Student: The target is a bacterial multidrug transporter.

Target sequence: MSTNKSVKESDWQLFRERVPKWRERYLENVNDEIARIFTSREPTPTEIFWEAKERMDEEAQILVDCLDGHSRSNMRMHLLLMYRHGLIEEADLEEFSDELRERILLMDKEFGH

Starting binder: EDEREESKKEYKKLKKQFRSLRRRARNAKDPEERKKLKKAAARVAFMIKIFVRLNGDLLGLDQ

The predicted pose of the binder on its target:
């Protein structure tokens, strides 16, 4: 069995503790951006309405992709997705074991943008 | 062993989602709906790629 497959229990417990805080922090920023769409002056009211709806739909999908049914088996995938979408930053990864943090940062680089 | 079974279940769930989205895209008559479904399928394909990279040994997959 590969040693890079084991999820440390301390990392799992920390992850479960942090996810609600990260979700709410992210949504606070997203909600602020959507509010600015509604106060735009140049687009028509029709364009504003559909722009806001499209943004909400996109963000809802990001939340589903990152947060749907956490388990030890999908924690690292969800953590990587959260990092790539900006729900968390490098500073948030510093709270985890060095092994997990380095793995997430390496995979982010490996898959690029 | 329990990690292995959980990983296999998650992998099957992701593959089922991918196959469903691809099928819906093929059957969609509205070009904009088809485009959205293809984009969704690509998102799930990326998630599968990540999951396999992290859990390949537990899944017993040859890469």
């Amino acid at each position: 069995m590969s040693t890079n497959k084991s999820v440390k229990e301390s990392d799992w417990q920390l992850f479960r503790e942090r996810v609600p805080k990260w979700r709410e922090r992210y949504l606070e920023n997203v909600n602020d951006e959507i509010a600015r769409i509604f106060t735009s002056r140049e687009p028509t009211p029709t364009e504003i309405f559909w722009e806001a709806k499209e943004r909400m739909d996109e963000e809802a999908q990001i939340l589903v992709d990152c947060l749907d049914g956490h388990s030890r088996s999908n924690m690292r995938m969800h953590l990587l997705l959260m990092y790539r979408h900006g729900l968390i930053e490098e500073a948030d990864l510093e709270e985890f074991s060095d092994e997990l943090r380095e793995r997430i940062l390496l995979m982010d680089k490996e898959f690029g943008h | 062993e329990d990690e292995r079974e959980e990983s296999k279940k998650e992998y099957k769930k992701l593959k089922k989602q991918f196959r469903s989205l691809r099928r819906r895209a093929r059957n969609a008559k509205d070009p904009e709906e088809r485009k959205k479904l293809k984009k969704a399928a690509a998102r799930v394909a990326f998630m599968i790629k990540i999951f396999v990279r992290l859990n390949g040994d537990l899944l017993g997959l040859d890469q």

Tutor: Every structure and outcome here is a computed view of the interface, not a laboratory measurement.

Student: Does Leu14Pro+Phe46Glu+Ile50Tyr outperform the starting binder?

Tutor: No, it is predicted to do far worse. Originally, binder Leu14 rests on target Met77, Phe46 on target Arg84 and Phe111, and Ile50 among target Met77, Leu80, Leu81 and Phe111. The variant cannot be placed reliably. A helix-breaking proline, a charge beside a greasy patch and a bulkier ring could each contribute.

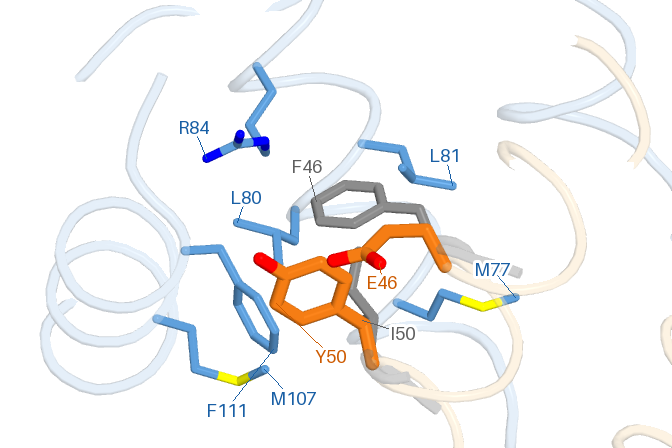
Ile50Tyr and Phe46Glu, overlaid on the earlier pose near target Met77, Leu81 and Phe111, with old side chains gray, new ones orange and target residues blue. Throughout, dashed lines are the polar contacts of just the one model drawn; the discussion ignores those that don't recur across predictions.

Student: Does Lys13Glu+Phe46Tyr+Arg53Lys+Leu58Phe strengthen the binder's hold?

Tutor: No, predicted binding gets much weaker. Binder Lys53 keeps arginine's salt bridge to target Glu110 but loses the backbone hydrogen bond to target Arg103. Tyr46 hydrogen-bonds to target Arg84 and leaves target Phe111 for Leu81. Losing that aromatic pairing may matter, but no substitution is isolated.

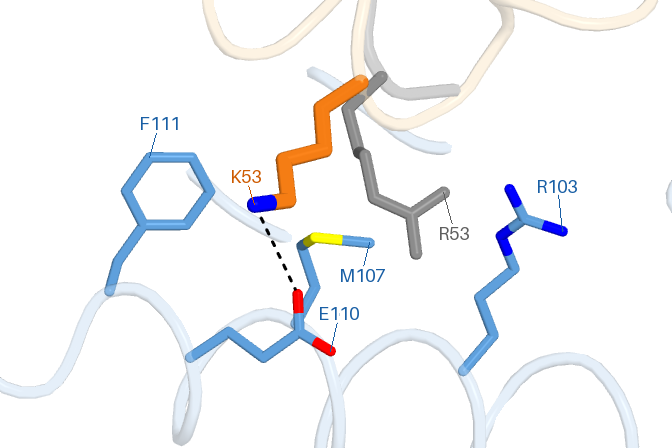
Arg53Lys beside target Arg103, Met107, Glu110 and Phe111.

Student: Is Glu10Asp likely to hurt the interaction?

Tutor: No, it is expected to help. Binder Glu10 lies against target Asn74, whereas Asp10 hydrogen-bonds to target Ser71 and Ser73. Binder Glu6 and Asn55 also gain bonds to the target's Ser73 backbone, though a few contacts elsewhere go. The shorter acid seems to fit these hydroxyls better. This design becomes the running best.

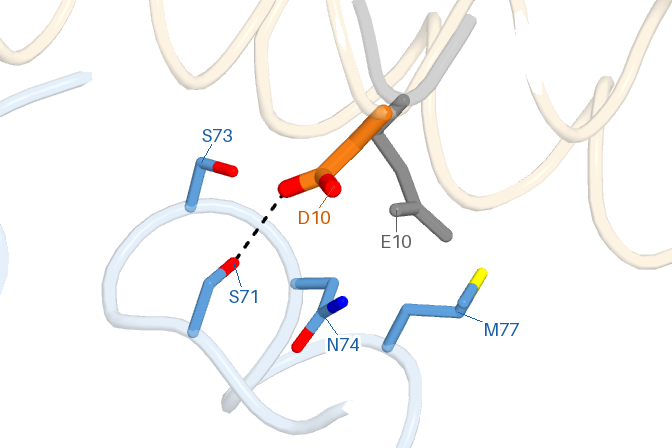
Glu10Asp beside target Ser71, Ser73 and Asn74.

Student: Does Glu6Lys+Phe46Ile+Met47Tyr outperform the running best?

Tutor: No, it is predicted to fall far short. Binder Lys6 gives up glutamate's contacts with target Ser71 and Ser73 and sits near target Arg72, which probably repels it. Ile46 loses target Phe111. Tyr47 hydrogen-bonds to target Asp65 but lacks methionine's contact with target Met77.

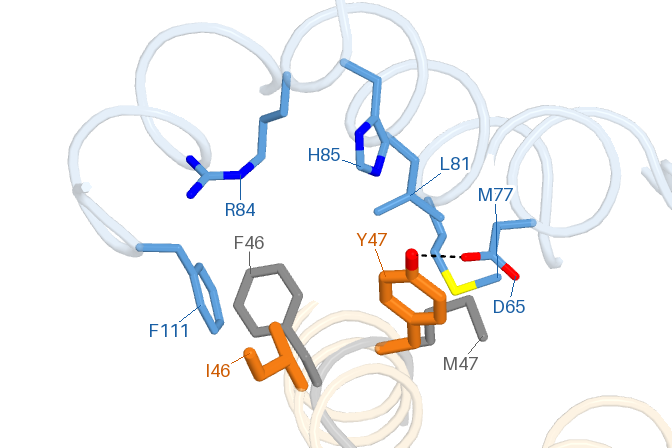
Met47Tyr and Phe46Ile near target Asp65, Met77, Leu81 and Phe111.

Student: Does Ser7His+Arg43Asn+Phe46Tyr+Asp57Leu tighten binding?

Tutor: No, modelled binding weakens greatly. Binder Arg43 makes a salt bridge to target Asp65 and a hydrogen bond to target Gln61, which short, neutral Asn43 hardly reaches. Leu57 loses aspartate's bond to target Asn4. New contacts from binder His7 and Tyr46 apparently cannot compensate.

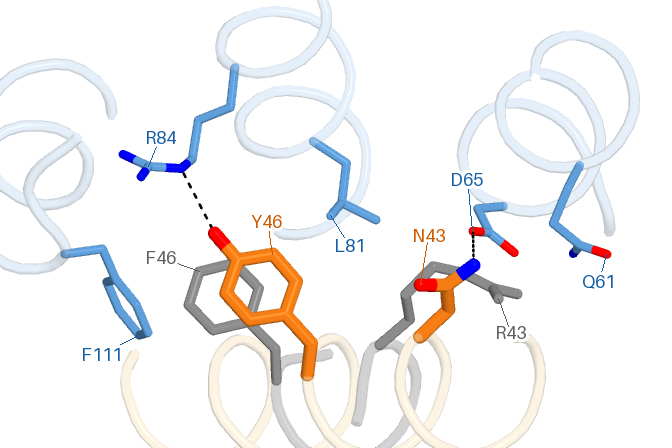
Phe46Tyr and Arg43Asn near target Gln61, Asp65, Arg84 and Phe111.

Student: Would Asp10Ser+Leu14Ile+Phe51Trp+Asp57Glu harm the interaction?

Tutor: Yes, the predicted harm is large. Binder Ser10 keeps the bond to target Ser73 but loses Ser71. Trp51 stays on target Met77 and adds hydrogen bonds nearby, while binder Glu6 stops nestling against both serines. Extra hydrogen bonds do not guarantee a better fit.

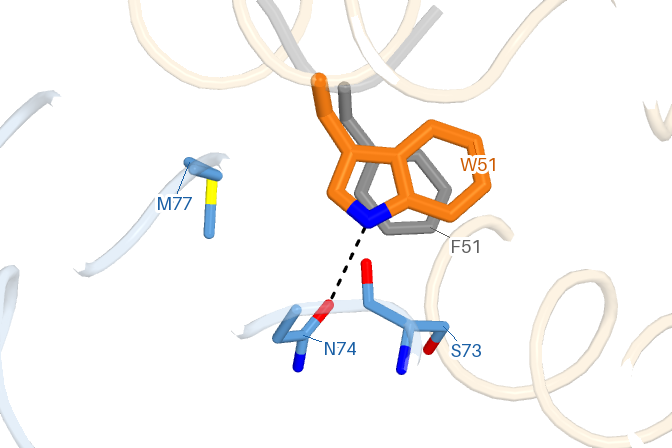
Phe51Trp beside target Ser73, Asn74 and Met77.

Student: Does Glu6Tyr bind better than the running best?

Tutor: No, it is predicted to underperform. Binder Glu6 lies against target Ser71 and Ser73 and hydrogen-bonds to the latter's backbone. Tyr6 only grazes that Ser73, suggesting that this polar spot suits a flexible side chain better than a ring.

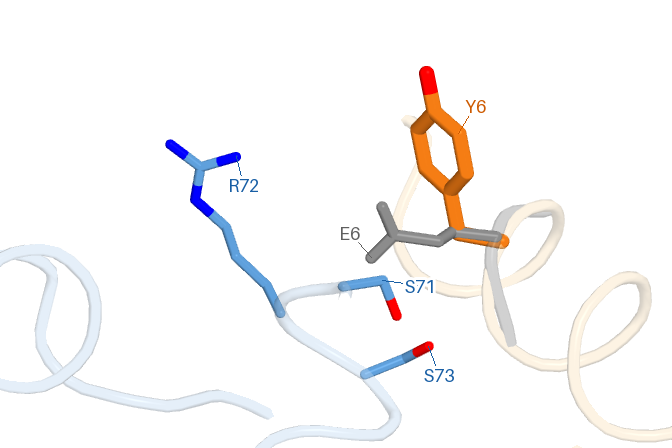
Glu6Tyr beside target Ser71, Arg72 and Ser73.

Student: Does Glu3Tyr+Arg53Ala+Leu58Glu strengthen the hold?

Tutor: Yes, predicted binding strengthens. Binder Glu3 has only a hydrogen bond to target Ser6, while Tyr3 spreads over target Ser6, Val7, Arg72 and Ser73 and bonds to Arg76. Ala53 trades arginine's contacts with target Met107 and Glu110 for a backbone bond to target Arg103, and Glu58 makes little contact. The tyrosine is a plausible but unproven cause, and all three carry forward.

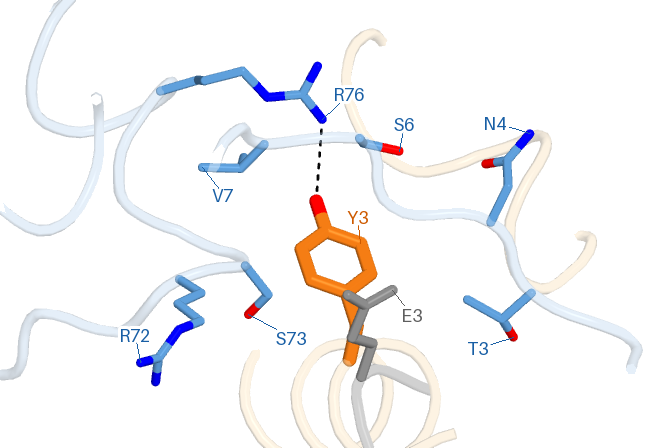
Glu3Tyr among target Ser6, Val7, Arg72, Ser73 and Arg76.

Student: Is Leu61Ile likely to hurt?

Tutor: No, the predicted interaction stays about the same. Neither side chain in this binder loop holds a lasting contact with the target, and Leu61 remains.

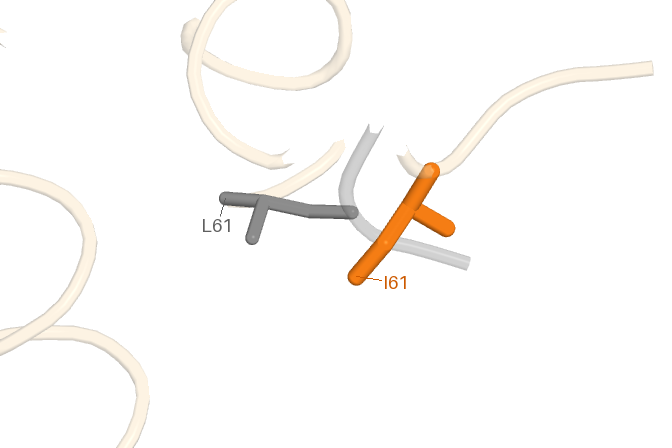
Leu61Ile, with no target residue close enough to draw.

Student: Does Glu1Gln+Asp10Glu+Leu14Val+Arg43Lys beat the running best?

Tutor: No, it is computed to be far worse. Binder Glu10 leaves target Ser71 and Ser73 for Asn74, undoing the earlier helpful change. Lys43 keeps the salt bridge to target Asp65 but loses Gln61, so charge alone may not replace arginine's hydrogen-bonding head.

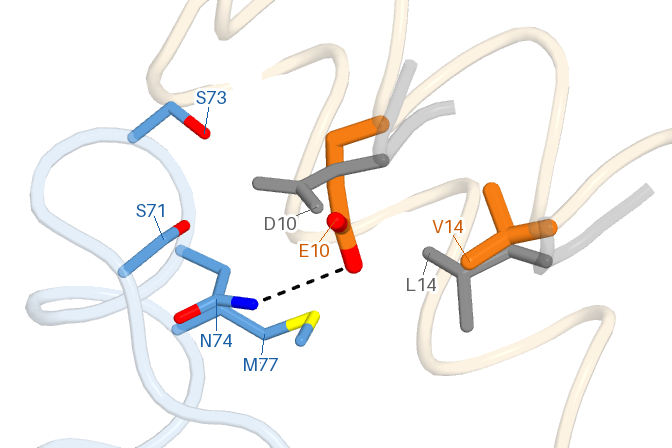
Asp10Glu and Leu14Val near target Ser71, Ser73, Asn74 and Met77.

Student: Does Arg43Gln+Phe46Glu+Glu58His improve the grip?

Tutor: No, binding is expected to weaken. Binder Gln43 loses arginine's bonds to target Gln61 and Asp65, and Glu46 only brushes target Phe111, where the ring used to rest. His58 gains a bond to the target's Asn4 backbone, seemingly too little in return.

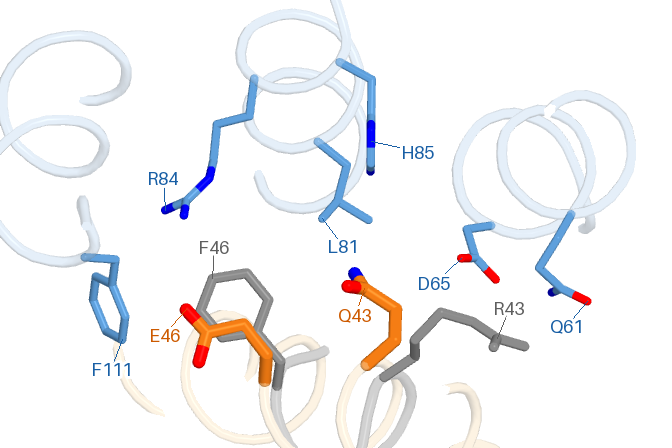
Arg43Gln and Phe46Glu near target Gln61, Asp65, Arg84 and Phe111.

Student: Would Asp2Thr+Tyr3Glu+Glu6Ser+Glu58Phe damage the interaction?

Tutor: Yes, it is predicted to hurt. Binder Glu3 forms a salt bridge with target Arg76 but gives up tyrosine's coverage of target Val7, Arg72 and Ser73. The binder's new Ser6 bonds to target Ser73 without reaching Ser71 or Arg72. Broad contact may be worth more here than a charge pair.

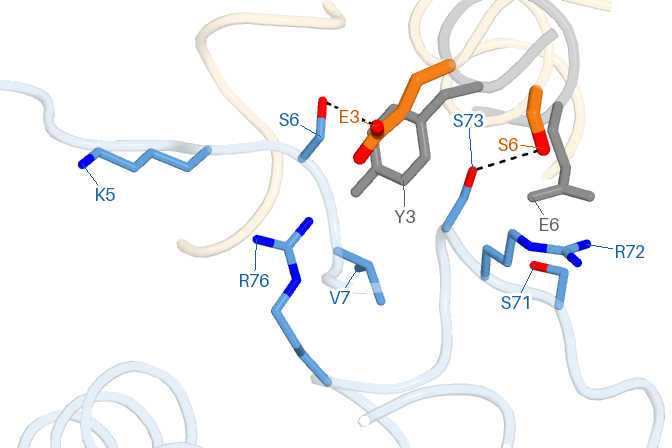
Tyr3Glu and Glu6Ser near target Ser6, Val7, Ser73 and Arg76.

Student: Does Glu1Tyr+Tyr3Asp+Ser7Tyr+Leu54Glu outperform the running best?

Tutor: No, it is predicted to do much worse, and the binder shifts position. Its Asp3 keeps none of tyrosine's contacts. Binder Leu54 sits among target Arg76, Met77, Arg103 and Met107, and Glu54 pairs with both arginines but loses Met77. This pocket may prefer a nonpolar occupant despite its charges, though the other substitutions cloud that reading.

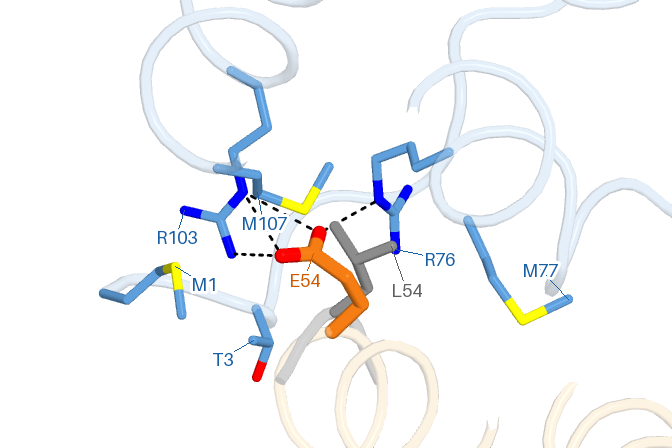
Leu54Glu among target Arg76, Met77, Arg103 and Met107.

Student: Does Phe46Pro+Phe51Met+Leu54Phe+Asn55Val strengthen binding?

Tutor: No, modelled binding is far weaker, with no dependable placement to show new contacts. The replaced residues touch target Phe111, Met77 and Ser73, among others. Proline could disrupt the binder's second helix, which carries all four positions, so the other substitutions cannot be judged separately.

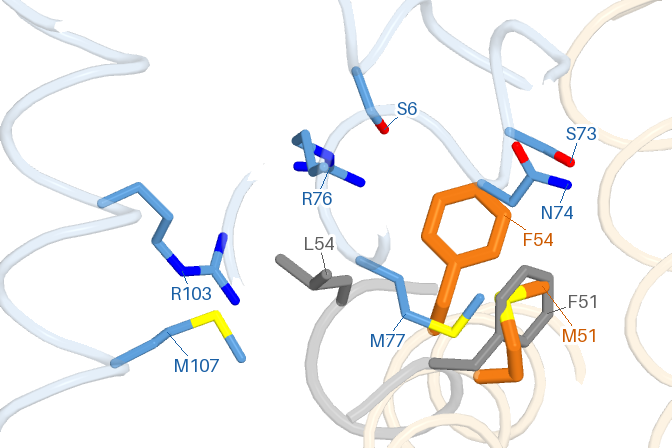
Leu54Phe and Phe51Met, overlaid on the earlier pose near target Asn74, Arg76, Met77 and Met107.

Student: Is Ser7Ala+Leu54Phe+Gly56Ala+Asp62Pro likely to hurt?

Tutor: No, it is predicted to help. Binder Phe54 keeps leucine's contacts and also reaches target Ile104, while binder Ala53 settles against target Phe111. Ala7 only skims the target, and Ala56 and Pro62 make no lasting contact. The ring may fill the pocket better and the alanines may steady their helices, but the credit cannot be divided. All four carry forward.

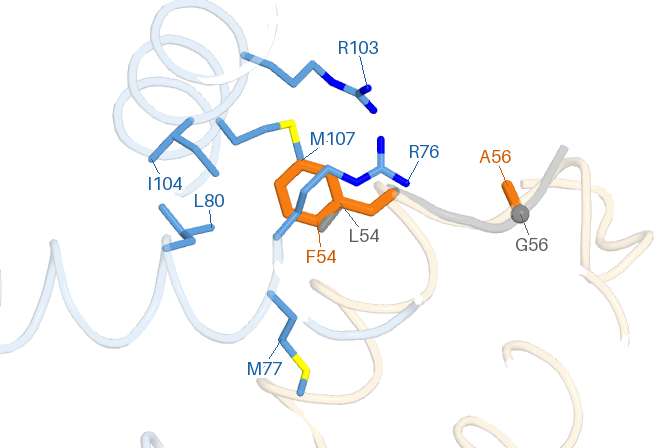
Leu54Phe and Gly56Ala with target Arg76, Met77, Arg103, Ile104 and Met107.

Student: Does Glu6Gln outperform this running best?

Tutor: No, they are predicted to perform alike. Binder Gln6 still lies against target Ser71 and Ser73 but loses the bonds to the target's Arg72 and Ser73 backbone. Shape may therefore matter more than those bonds or the negative charge. Glu6 stays.

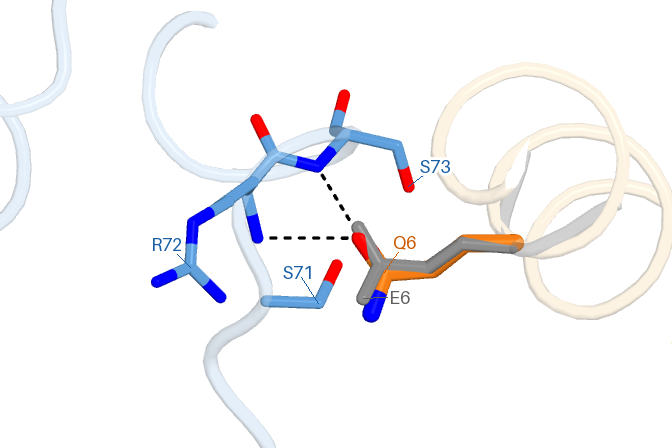
Glu6Gln beside target Ser71, Arg72 and Ser73.

Student: Does Asp2Val+Arg43Tyr+Phe51Ala+Phe54Trp tighten the hold?

Tutor: No, predicted binding drops sharply, and no trustworthy arrangement emerges. Binder Tyr43 cannot replace the salt bridge to target Asp65, Ala51 removes a ring from target Ser73, Asn74 and Met77, and Trp54 may overfill its pocket. Which matters most is unclear.

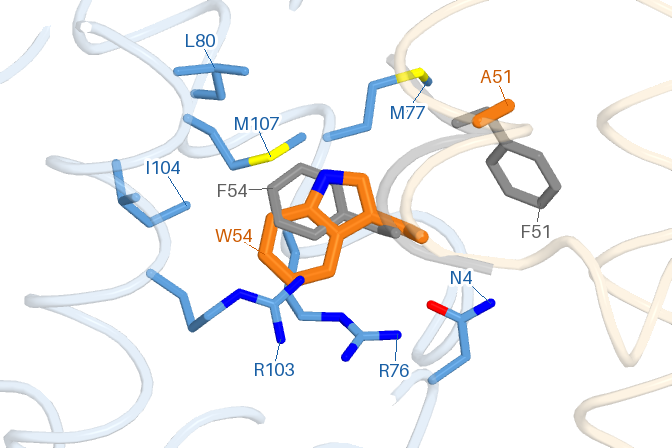
Phe54Trp and Phe51Ala near target Arg76, Met77, Ile104 and Met107.

Student: Would Glu32Lys harm the interaction?

Tutor: No, it is expected to stay much the same. This position in the binder's second helix engages the target with neither charge, and Glu32 is kept.

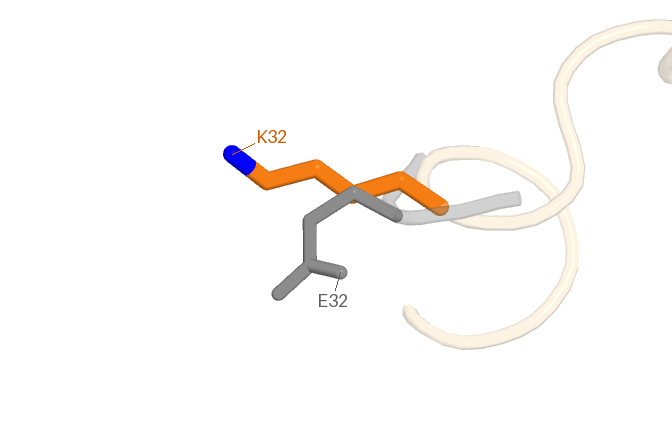
Glu32Lys, with no target residue near enough to show.

Student: Does Asp2His beat the running best?

Tutor: No, their predicted binding is similar. Neither residue at this binder loop position settles against the target, so Asp2 stays.

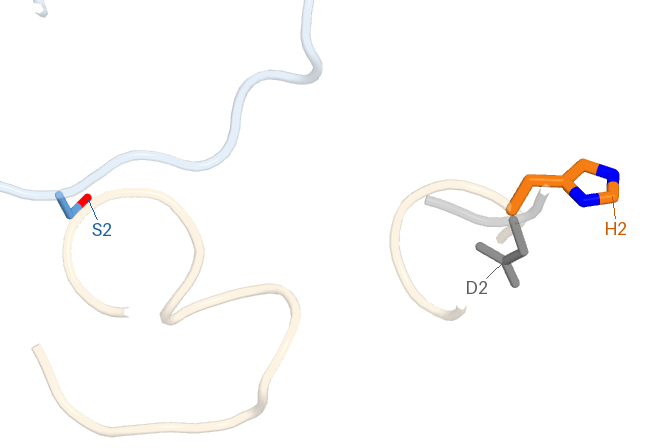
Asp2His with target Ser2.

Student: Which design is best overall?

Tutor: The one carrying Glu3Tyr+Ser7Ala+Glu10Asp+Arg53Ala+Leu54Phe+Gly56Ala+Leu58Glu+Asp62Pro. It is predicted to bind far better than the start, with a confidently modelled interface.

Its sequence: EDYREEAKKDYKKLKKQFRSLRRRARNAKDPEERKKLKKAAARVAFMIKIFVAFNADELGLPQ

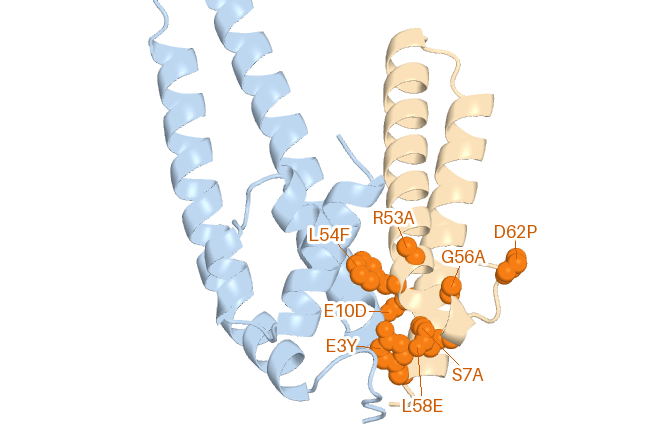
The whole final complex, with the target pale blue, the binder pale orange and side chains that differ from the start as orange spheres.

Student: What does this target want from a binder?

Tutor: On the binder's first helix, the predictions favor a close fit around target Ser71 to Ser73: a short acid at position 10, glutamate or glutamine at 6, and tyrosine at 3, reaching target Val7 and Arg76. Single substitutions support the choices at 6 and 10, while the rest is inferred from combined changes and contacts.

On the second helix, they favor arginine at 43 for target Gln61 and Asp65, and nonpolar Phe46, Met47, Ile50 and Phe51 across target Met77, Leu80, Leu81 and Phe111. Alanine suffices at 53, and phenylalanine at 54 reaches target Ile104.

They disfavor designs that put proline inside either helix, replace the binder's Arg43, set a tyrosine at 6, or trade nonpolar contact at 46 or 54 for an acid, even when it gains salt bridges.